Designing a minibinder against a filarial BAR domain protein

Our target was a BAR domain-containing protein from Filarioidea, possibly just one domain of the full protein. The binding site ran along its helices, a long stretch of hydrophobic side chains bordered by polar and charged ones.

The target sequence was: MFRRLKQNVMVKLDMAKQTEFPNDVTRSITFCEQSKSDVAAIAKAVESMISNFKAIGMTPADSIANTCAGLAAKTNDKKFNEVMKSVEEALEEIAKTERLTAKQVEAEFLDSWTKIWLKENLKNYLEDISKLKKRRLDKDGLSQAAVKHPDDESKQQKSKEANACYDEQLLKVRQNIQQFATHYKKTAEAVQELMNIMANHFDKCANIATKHLKNAKSS

The starting design, a minibinder of 63 residues, was: MRFSEARISEPEFAELLAKAPPAQRPPLIDLYAAYERLVDRLDAFFDGLDAFNDDRRRRRRRR

Co-folded model of the target and the binder:
């Protein structure tokens, strides 16, 4: 632990050389770090879209439907009661549709694609990058100690082991890059499907409202 | 590889947004903006790898 802290201070003061990462690795670090907030923002936006659909007890549509039923029950105005009944029925049907849409979005997007990206793929890539940075510090520090003490067999062996650990971790990070195209293609496909789900949801709600409006006018 | 080919276009998003009730529009806009940033980062990442590799190929041809 002290060696890593000392090495970080020396690199910040430009007193020790730091091993450069290959270009693909450097670019992958930037990409993973910058994309973390975008993946989180997608998940937050989706939760916001369905938050009212999931309300425990009574959604806004359920609450308005209940009010319409109460108003209809308290008056003998037949035209007013027919309109309130039509609005109540439309909103009850919309609320049921909202609950089904929320379940679909949770199952097909939030519980599958978003949780996998935040908790398995991107998180693991960022952890592997953090480990690579730590192993670079160990490699650089132990290599300098071995150069300063060329006859010290213990320092030579520790440097060799640190180099091997660094190379192993570098290979792991490069292997992760090979998966980027597949994982992000699947994410793009999932967002496309989510937008299709929401478009179909809004169309269904509009059709419910239009149907009940026509029925109210006919009365 | 261009991930923008699978991109949801601005006209397609505008059609979805027009169908949405006003309360649903802000989170849809946030979703589309974050999605576009992610696709742009993917394109930039792979474009950067291709540009670096092309420069190395030019240096080899001069030898």
């Amino acid at each position: 632990m002290f060696r890593r802290l000392k090495q970080n201070v020396m690199v910040k003061l430009d007193m020790a050389k730091q091993t450069e990462f290959p270009n693909d690795v450097t670019r992958s670090i930037t990409f993973c770090e910058q994309s973390k907030s975008d993946v989180a923002a997608i998940a937050k936006a989706v939760e916001s879209m369905i938050s009212n659909f999931k309300a425990i007890g009574m959604t806004p549509a359920d609450s308005i439907a209940n009010t319409c039923a109460g108003l209809a029950a308290k008056t003998n105005d037949k035209k007013f009661n027919e309109v309130m009944k039509s609005v109540e029925e439309a909103l009850e049907e919309i609320a049921k549709t909202e609950r089904l849409t929320a379940k679909q979005v949770e199952a097909e997007f939030l519980d599958s694609w978003t949780k996998i990206w935040l908790k398995e793929n991107l998180k693991n890539y960022l952890e592997d990058i953090s480990k690579l940075k730590k192993r670079r510090l160990d490699k650089d520090g132990l290599s300098q100690a071995a150069v300063k003490h060329p006859d010290d067999e213990s320092k030579q062996q520790k440097s060799k082991e640190a180099n091997a650990c660094y190379d192993e971790q570098l290979l792991k990070v490069r292997q992760n890059i090979q998966q980027f195209a597949t994982h992000y293609k699947k994410t793009a496909e999932a967002v496309q499907e989510l937008m299709n789900i929401m478009a179909n949801h809004f169309d269904k709600c509009a059709n419910i409202a239009t149907k009940h409006l026509k029925n109210a006018k006919s009365s | 590889m261009r991930f923008s080919e699978a991109r949801i276009s601005e006209p397609e998003f505008a059609e979805l947004l027009a169908k949405a009730p006003p309360a649903q529009r802000p989170p849809l806009i946030d979703l589309y903006a974050a999605y576009e940033r992610l696709v742009d980062r993917l394109d930039a990442f792979f474009d950067g790898l291709d540009a670096f590799n092309d420069d190395r190929r030019r240096r080899r041809r001069r030898r």

Every structure and every effect on binding described here was inferred by computation, and none was observed in an experiment. Each mutant combined several swaps in the binder and was made from the running best, which at first was the starting design.

We began with p.Phe13Asp + p.Leu31Met + p.Tyr35Ile + p.Leu49His. Next to the running best, this mutant was predicted to bind far worse. It could not be placed reliably, leaving only the old contacts to guide us. Binder Phe13 and Leu31 had both rested on target Met195, so a charged aspartate there may have been costly, though the other swaps could share the blame.

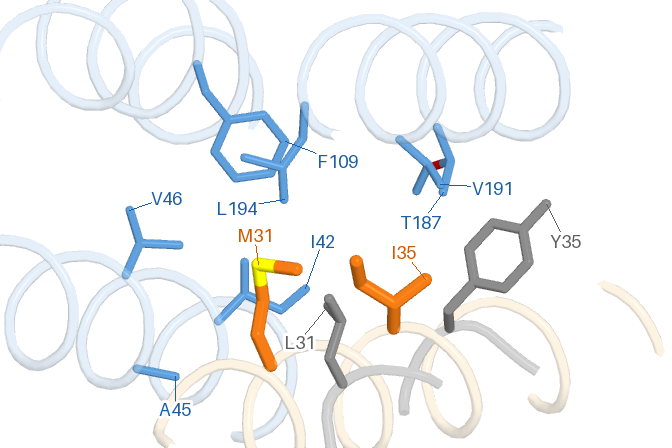
The swaps p.Leu31Met + p.Tyr35Ile near target Ile42, Val46 and Val191, with old side chains gray, new ones orange and target residues blue. The close-ups each come from a single predicted structure, whose polar contacts are dashed; the text follows the consensus of the predictions, so the two can differ.

For p.Ser4Glu + p.Leu42Ala + p.Phe46Tyr, predicted affinity showed no real departure from the running best, and the swaps were not kept. Binder Ala42 still met target Phe31 but no longer reached Tyr184. Binder Tyr46, with its added hydroxyl, hydrogen-bonded to the backbone of target Ala181, while position 4 had no lasting contact either way. A loss and a gain may have cancelled, or neither mattered much.

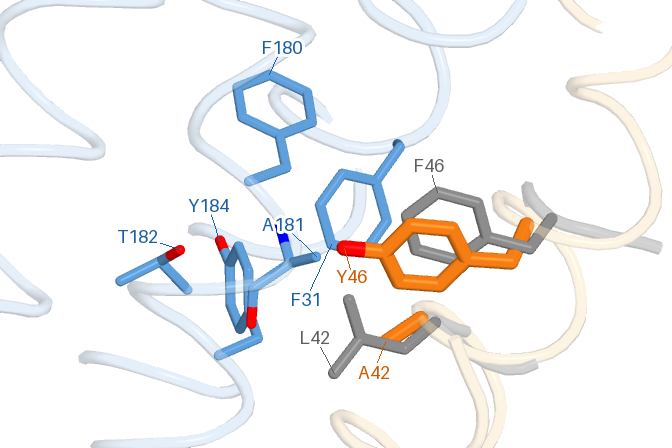
The swaps p.Phe46Tyr + p.Leu42Ala beside target Phe31, Phe180, Ala181 and Tyr184.

Introduced into the running best, p.Pro27Asn + p.Leu28Gln + p.Ala34Met produced a large loss in predicted binding, and no trustworthy complex emerged. Binder Pro27 and Leu28 had covered target Met49, and binder Ala34 had sat against target Ala41. Polar amides probably suited the methionine poorly, and the longer side chain at 34 may have lacked room.

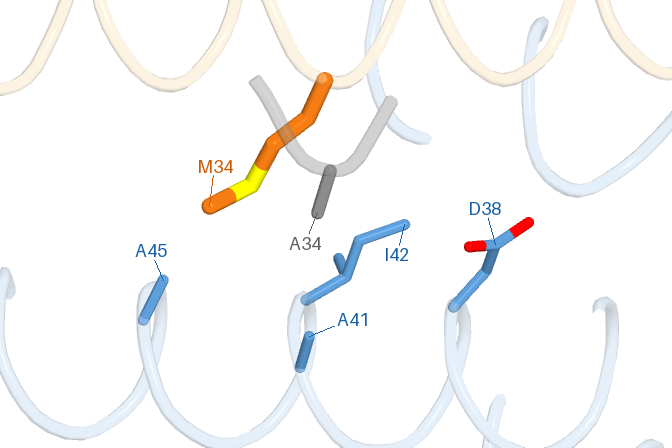
The swap p.Ala34Met beside target Asp38, Ala41, Ile42 and Ala45.

Modelled binding after p.Met1Tyr + p.Ala20Met + p.Phe45Asp + p.Phe52Glu was far worse than that of the running best. Binder Phe45 had nestled among target Arg27, Ser28, Phe31, Ile177 and Phe180, whereas aspartate kept only Phe31. Binder Met20 reached target Met198, but binder Leu16 lost both that residue and target Phe202. The binder's Glu52 let go of target Asn23, and its Tyr1 merely grazed the surface. Losing the ring at 45 was a plausible cause, though not an isolated one.

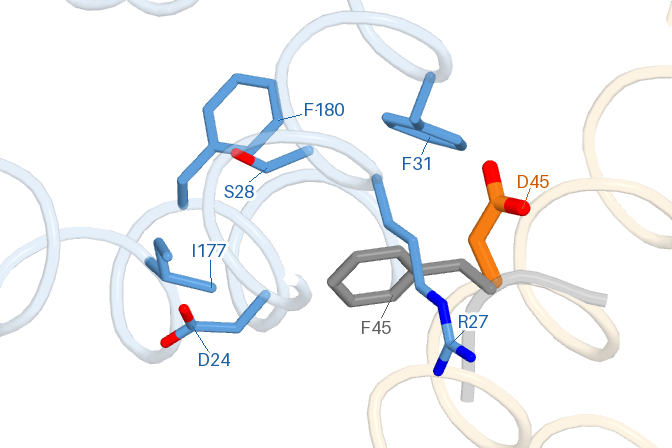
The swap p.Phe45Asp among target Arg27, Ser28, Phe31, Ile177 and Phe180.

The binder was next altered by p.Lys19Arg + p.Arg37His + p.Leu49Phe, and its predicted grip loosened greatly. Binder Arg19 preserved the salt bridge to target Asp203 but lost lysine's packing against target Phe202. Binder His37 replaced a salt bridge to target Asp38 with a hydrogen bond, and binder Phe49 lost touch with target Arg27. Even conservative-looking swaps could evidently remove much of what a side chain had done.

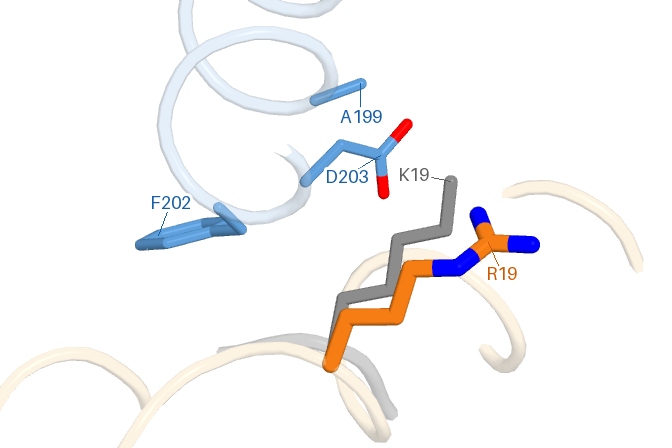
The swap p.Lys19Arg beside target Ala199, Phe202 and Asp203.

After p.Gln24His + p.Ala34Tyr + p.Phe45Ile + p.Phe46Leu, the binder was expected to hold on far more loosely than the running best, and its position became uncertain. Binder Gln24 had hydrogen-bonded to the backbone of target Met49, and the two phenylalanines had covered the region around target Phe180 and Ala181. Losing these, or crowding target Ala41 with tyrosine, could have explained the drop.

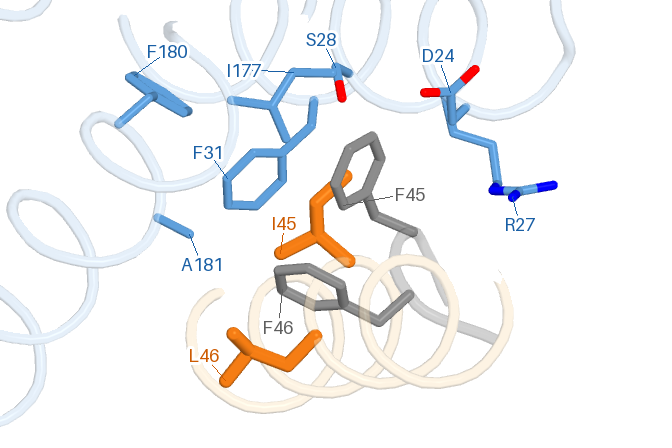
The swaps p.Phe45Ile + p.Phe46Leu near target Phe31, Ile177, Phe180 and Ala181.

Next to the running best, still the starting design, the p.Arg2Leu + p.Pro27Ala + p.Tyr35Phe + p.Leu42Ala mutant was predicted to bind about equally well and was set aside. Binder Ala27 retained proline's contacts with target Ser48 and Met49. Binder Phe35 stayed on target Ala188 and Val191, suggesting that the hydroxyl was dispensable. Alanine at 42 again gave up target Tyr184 without an evident net cost.

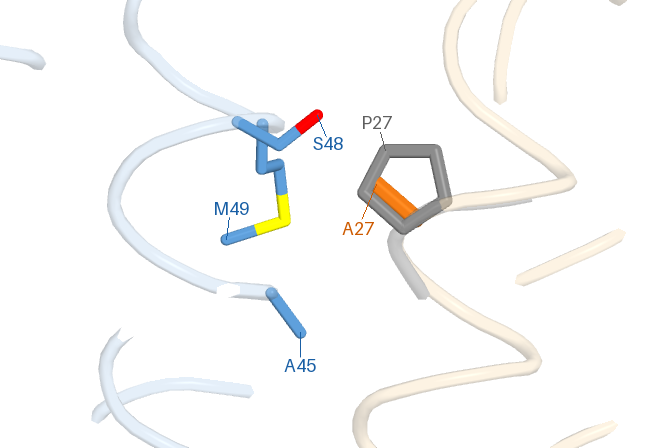
The swap p.Pro27Ala beside target Ala45, Ser48 and Met49.

For p.Ala6Glu + p.Tyr35Phe + p.Leu42Val + p.Phe46Tyr, predicted affinity improved, and this mutant became the running best. Binder Ala6 had only brushed target Gln192. Glutamate lay against target Lys185 and Ala188, and its backbone hydrogen-bonded to Gln192. The binder's Phe35 and Val42 preserved their predecessors' contacts, and its Tyr46 again bonded to the backbone of target Ala181. An acidic side chain near a lysine made chemical sense, but the gain belonged to the four swaps together.

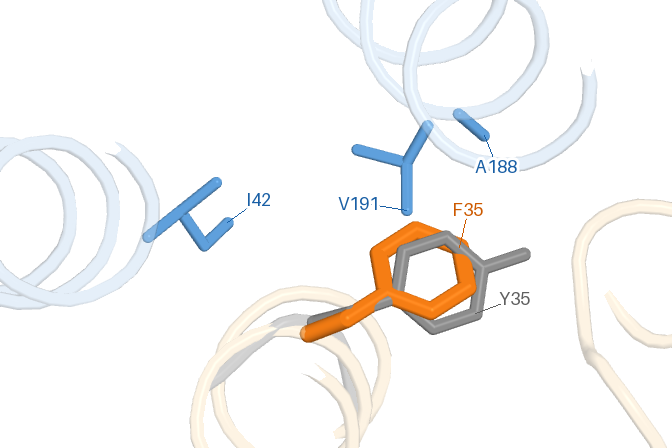
The swap p.Tyr35Phe beside target Ile42, Ala188 and Val191.

Introduced into this new running best, p.Glu12Arg + p.Ile29Thr + p.Leu49Asp produced no net change in computed binding and was not carried forward. Binder Arg12 gained hydrogen bonds to target Asn196 and the backbone of Gln192. Binder Asp49 gave up leucine's packing against target Asp24 and Arg27, and position 29 remained off the interface. New hydrogen bonds were thus no guarantee of progress.

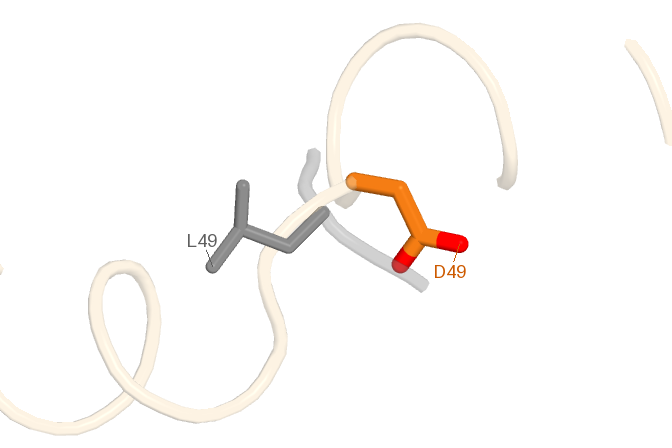
The swap p.Leu49Asp, with the old binder laid onto the new pose and no target residue near enough to draw.

Predicted binding after p.Lys19Glu + p.Pro21Trp + p.Phe52Asn was far worse than that of the running best, with no dependable arrangement to inspect. Binder Lys19 had paired with target Asp203, so reversing its charge probably brought repulsion. Tryptophan also added bulk where binder Pro21 had met target Phe202.

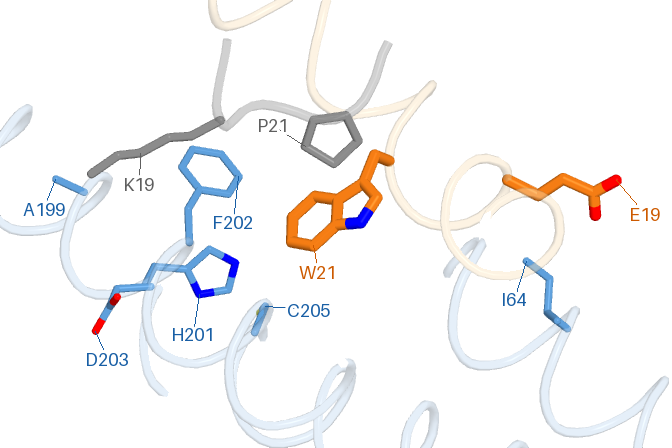
The swaps p.Pro21Trp + p.Lys19Glu near target His201, Phe202 and Asp203.

The binder was then altered by p.Glu6Met + p.Ile8Leu + p.Leu31Tyr + p.Phe35Met, which loosened its modelled grip. Binder Tyr31 actually reached more of the target, including Met49, Leu194 and the backbone of Val191. However, binder Met35 lost target Ala188, and the loop carrying positions 6 and 8 lost contacts with target Lys185 and Gln192. Those losses may have outweighed the larger ring's reach.

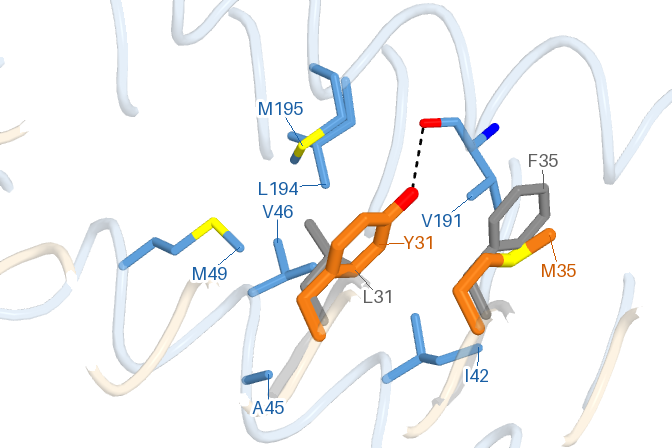
The swaps p.Leu31Tyr + p.Phe35Met among target Ile42, Met49, Val191 and Met195.

After p.Arg7Tyr + p.Leu38Val + p.Val42Ile, the binder was predicted to hold on more loosely than the running best. Its Tyr7 and Val38 both picked up target Ala188, its Ile42 traded target Phe31 for Lys185, and its Phe3 slipped off target Ala181 and Tyr184. With gains and losses so mixed, the contacts offered no clear explanation.

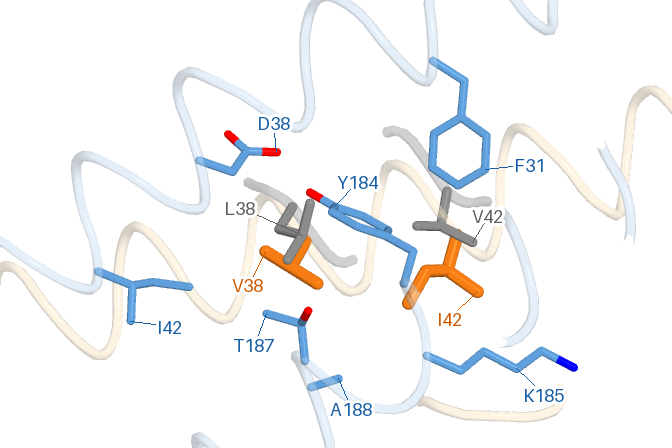
The swaps p.Leu38Val + p.Val42Ile near target Phe31, Asp38, Tyr184 and Ala188.

Next to the running best, the p.Val39Ser + p.Leu49Asp + p.Ala51Asp mutant was predicted to bind better, and it took over that role. Binder Val39 had made no consistent contact, whereas serine both touched and hydrogen-bonded to target Tyr184. The binder's Asp49 again lost leucine's contacts, and its Asp51 just skimmed target Arg27. The new bond may have helped, as may negative charge near that arginine, but neither was tested alone.

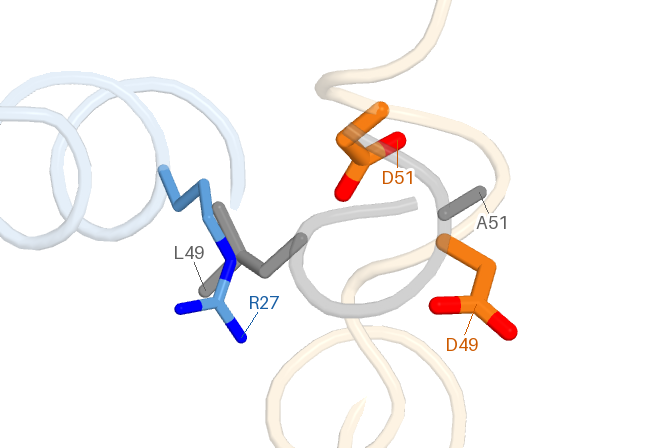
The swaps p.Leu49Asp + p.Ala51Asp near target Arg27, with the old binder laid onto the new pose.

For p.Arg7Leu + p.Ile8Val + p.Pro27Asp + p.Arg41Lys, computed affinity declined from the running best. Binder Lys41 kept the salt bridge to target Asp38 but lost the hydrogen bond to Gln34 and the contact with Ser35, perhaps because lysine lacks arginine's broad, branched tip. Binder Glu6 also lost its packing around target Lys185. New hydrogen bonds from binder Asp27 to target Ser48 and the Met49 backbone apparently did not compensate.

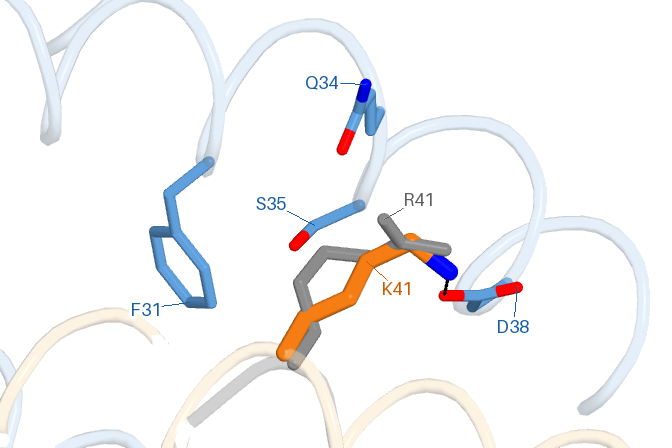
The swap p.Arg41Lys beside target Phe31, Gln34, Ser35 and Asp38.

Introduced into the running best, p.Glu6Lys + p.Leu28Met + p.Ala34Thr + p.Ser39Ala produced a large loss in predicted binding. Binder Lys6 no longer lay against target Tyr184 and Lys185, consistent with repulsion between the lysines. Binder Ala39, lacking a hydroxyl, lost the bond to target Tyr184. The binder's Thr34 shifted from target Ala41 to Asp38, while its Met28 kept leucine's partners.

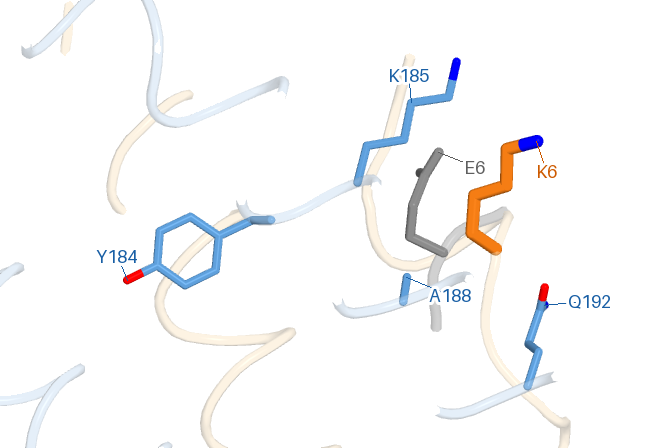
The swap p.Glu6Lys beside target Tyr184, Lys185, Ala188 and Gln192.

Modelled binding after p.Glu6Asp + p.Ala14Ser + p.Phe52Leu was on par with that of the running best, which stayed in place. Binder Asp6 lost target Lys185 and Ala188 but kept Tyr184 and formed a backbone hydrogen bond to Gln192, so retaining the charge may have sufficed. Binder Leu52 lost target Asn23, suggesting that this contact mattered little.

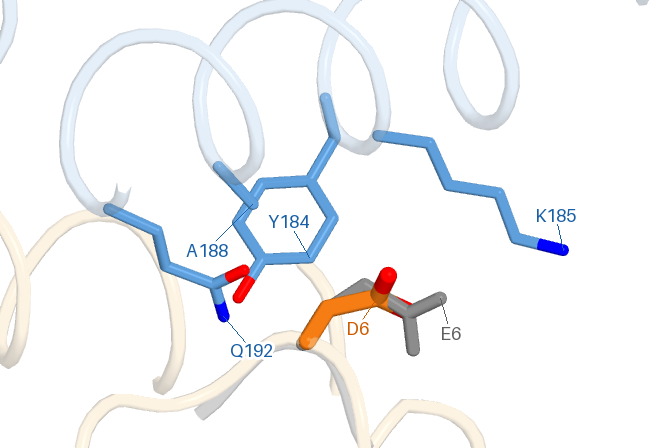
The swap p.Glu6Asp beside target Tyr184, Lys185, Ala188 and Gln192.

When the binder was altered by p.Phe13Pro + p.Leu16Met + p.Val42Leu, its predicted grip loosened sharply, and no convincing complex was found. Binder Phe13 and Leu16 had both leaned on target Met195, and proline may have disrupted the helix carrying them. Leucine at 42 was a weaker suspect, since the starting design had accommodated it.

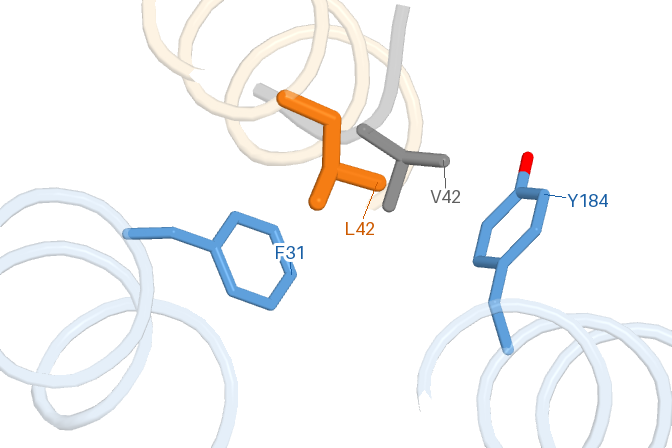
The swap p.Val42Leu near target Phe31 and Tyr184, with the mutant laid onto the earlier design's pose.

The best design overall therefore carried p.Ala6Glu + p.Tyr35Phe + p.Val39Ser + p.Leu42Val + p.Phe46Tyr + p.Leu49Asp + p.Ala51Asp. It was predicted to bind better than the start, through a confidently modelled interface.

Its sequence was: MRFSEERISEPEFAELLAKAPPAQRPPLIDLYAAFERLSDRVDAFYDGDDDFNDDRRRRRRRR

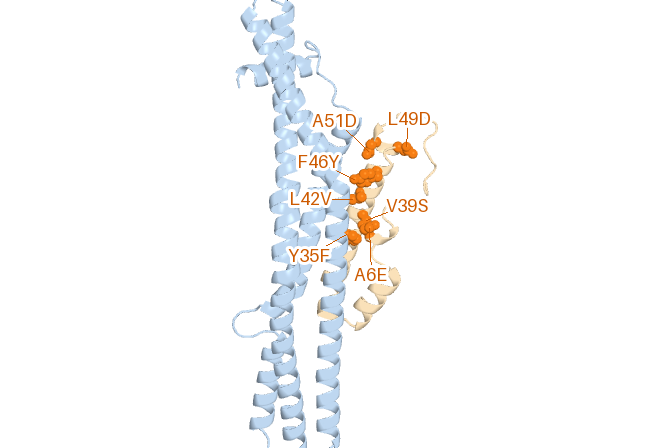
The whole final complex, with the target pale blue, the binder pale orange and side chains that differ from the start as orange spheres.

So what did this target want? Because swaps always came in groups, each preference remained an inference. The predictions favored continuous hydrophobic cover: binder Ile8, Phe13 and Leu16 over target Met195, binder Leu28 and Leu31 around target Met49, a ring at 35 over target Ala188 and Val191, and binder Phe45 against target Phe31 and Phe180. They favored a small alanine at 34, while position 42 accepted valine or alanine.

Around that core, they favored binder Lys19 against target Asp203, binder Arg37 and Arg41 against target Asp38, and an acidic residue at 6 near target Lys185. Hydrogen bonds ran from binder Ser39 to target Tyr184, and from binder Gln24 and Tyr46 to the target's backbone. The swaps to avoid, on these predictions, were charged or polar residues in the hydrophobic core, reversed charges at 6 or 19, extra bulk at 34, and proline in the middle of the binder's first helix.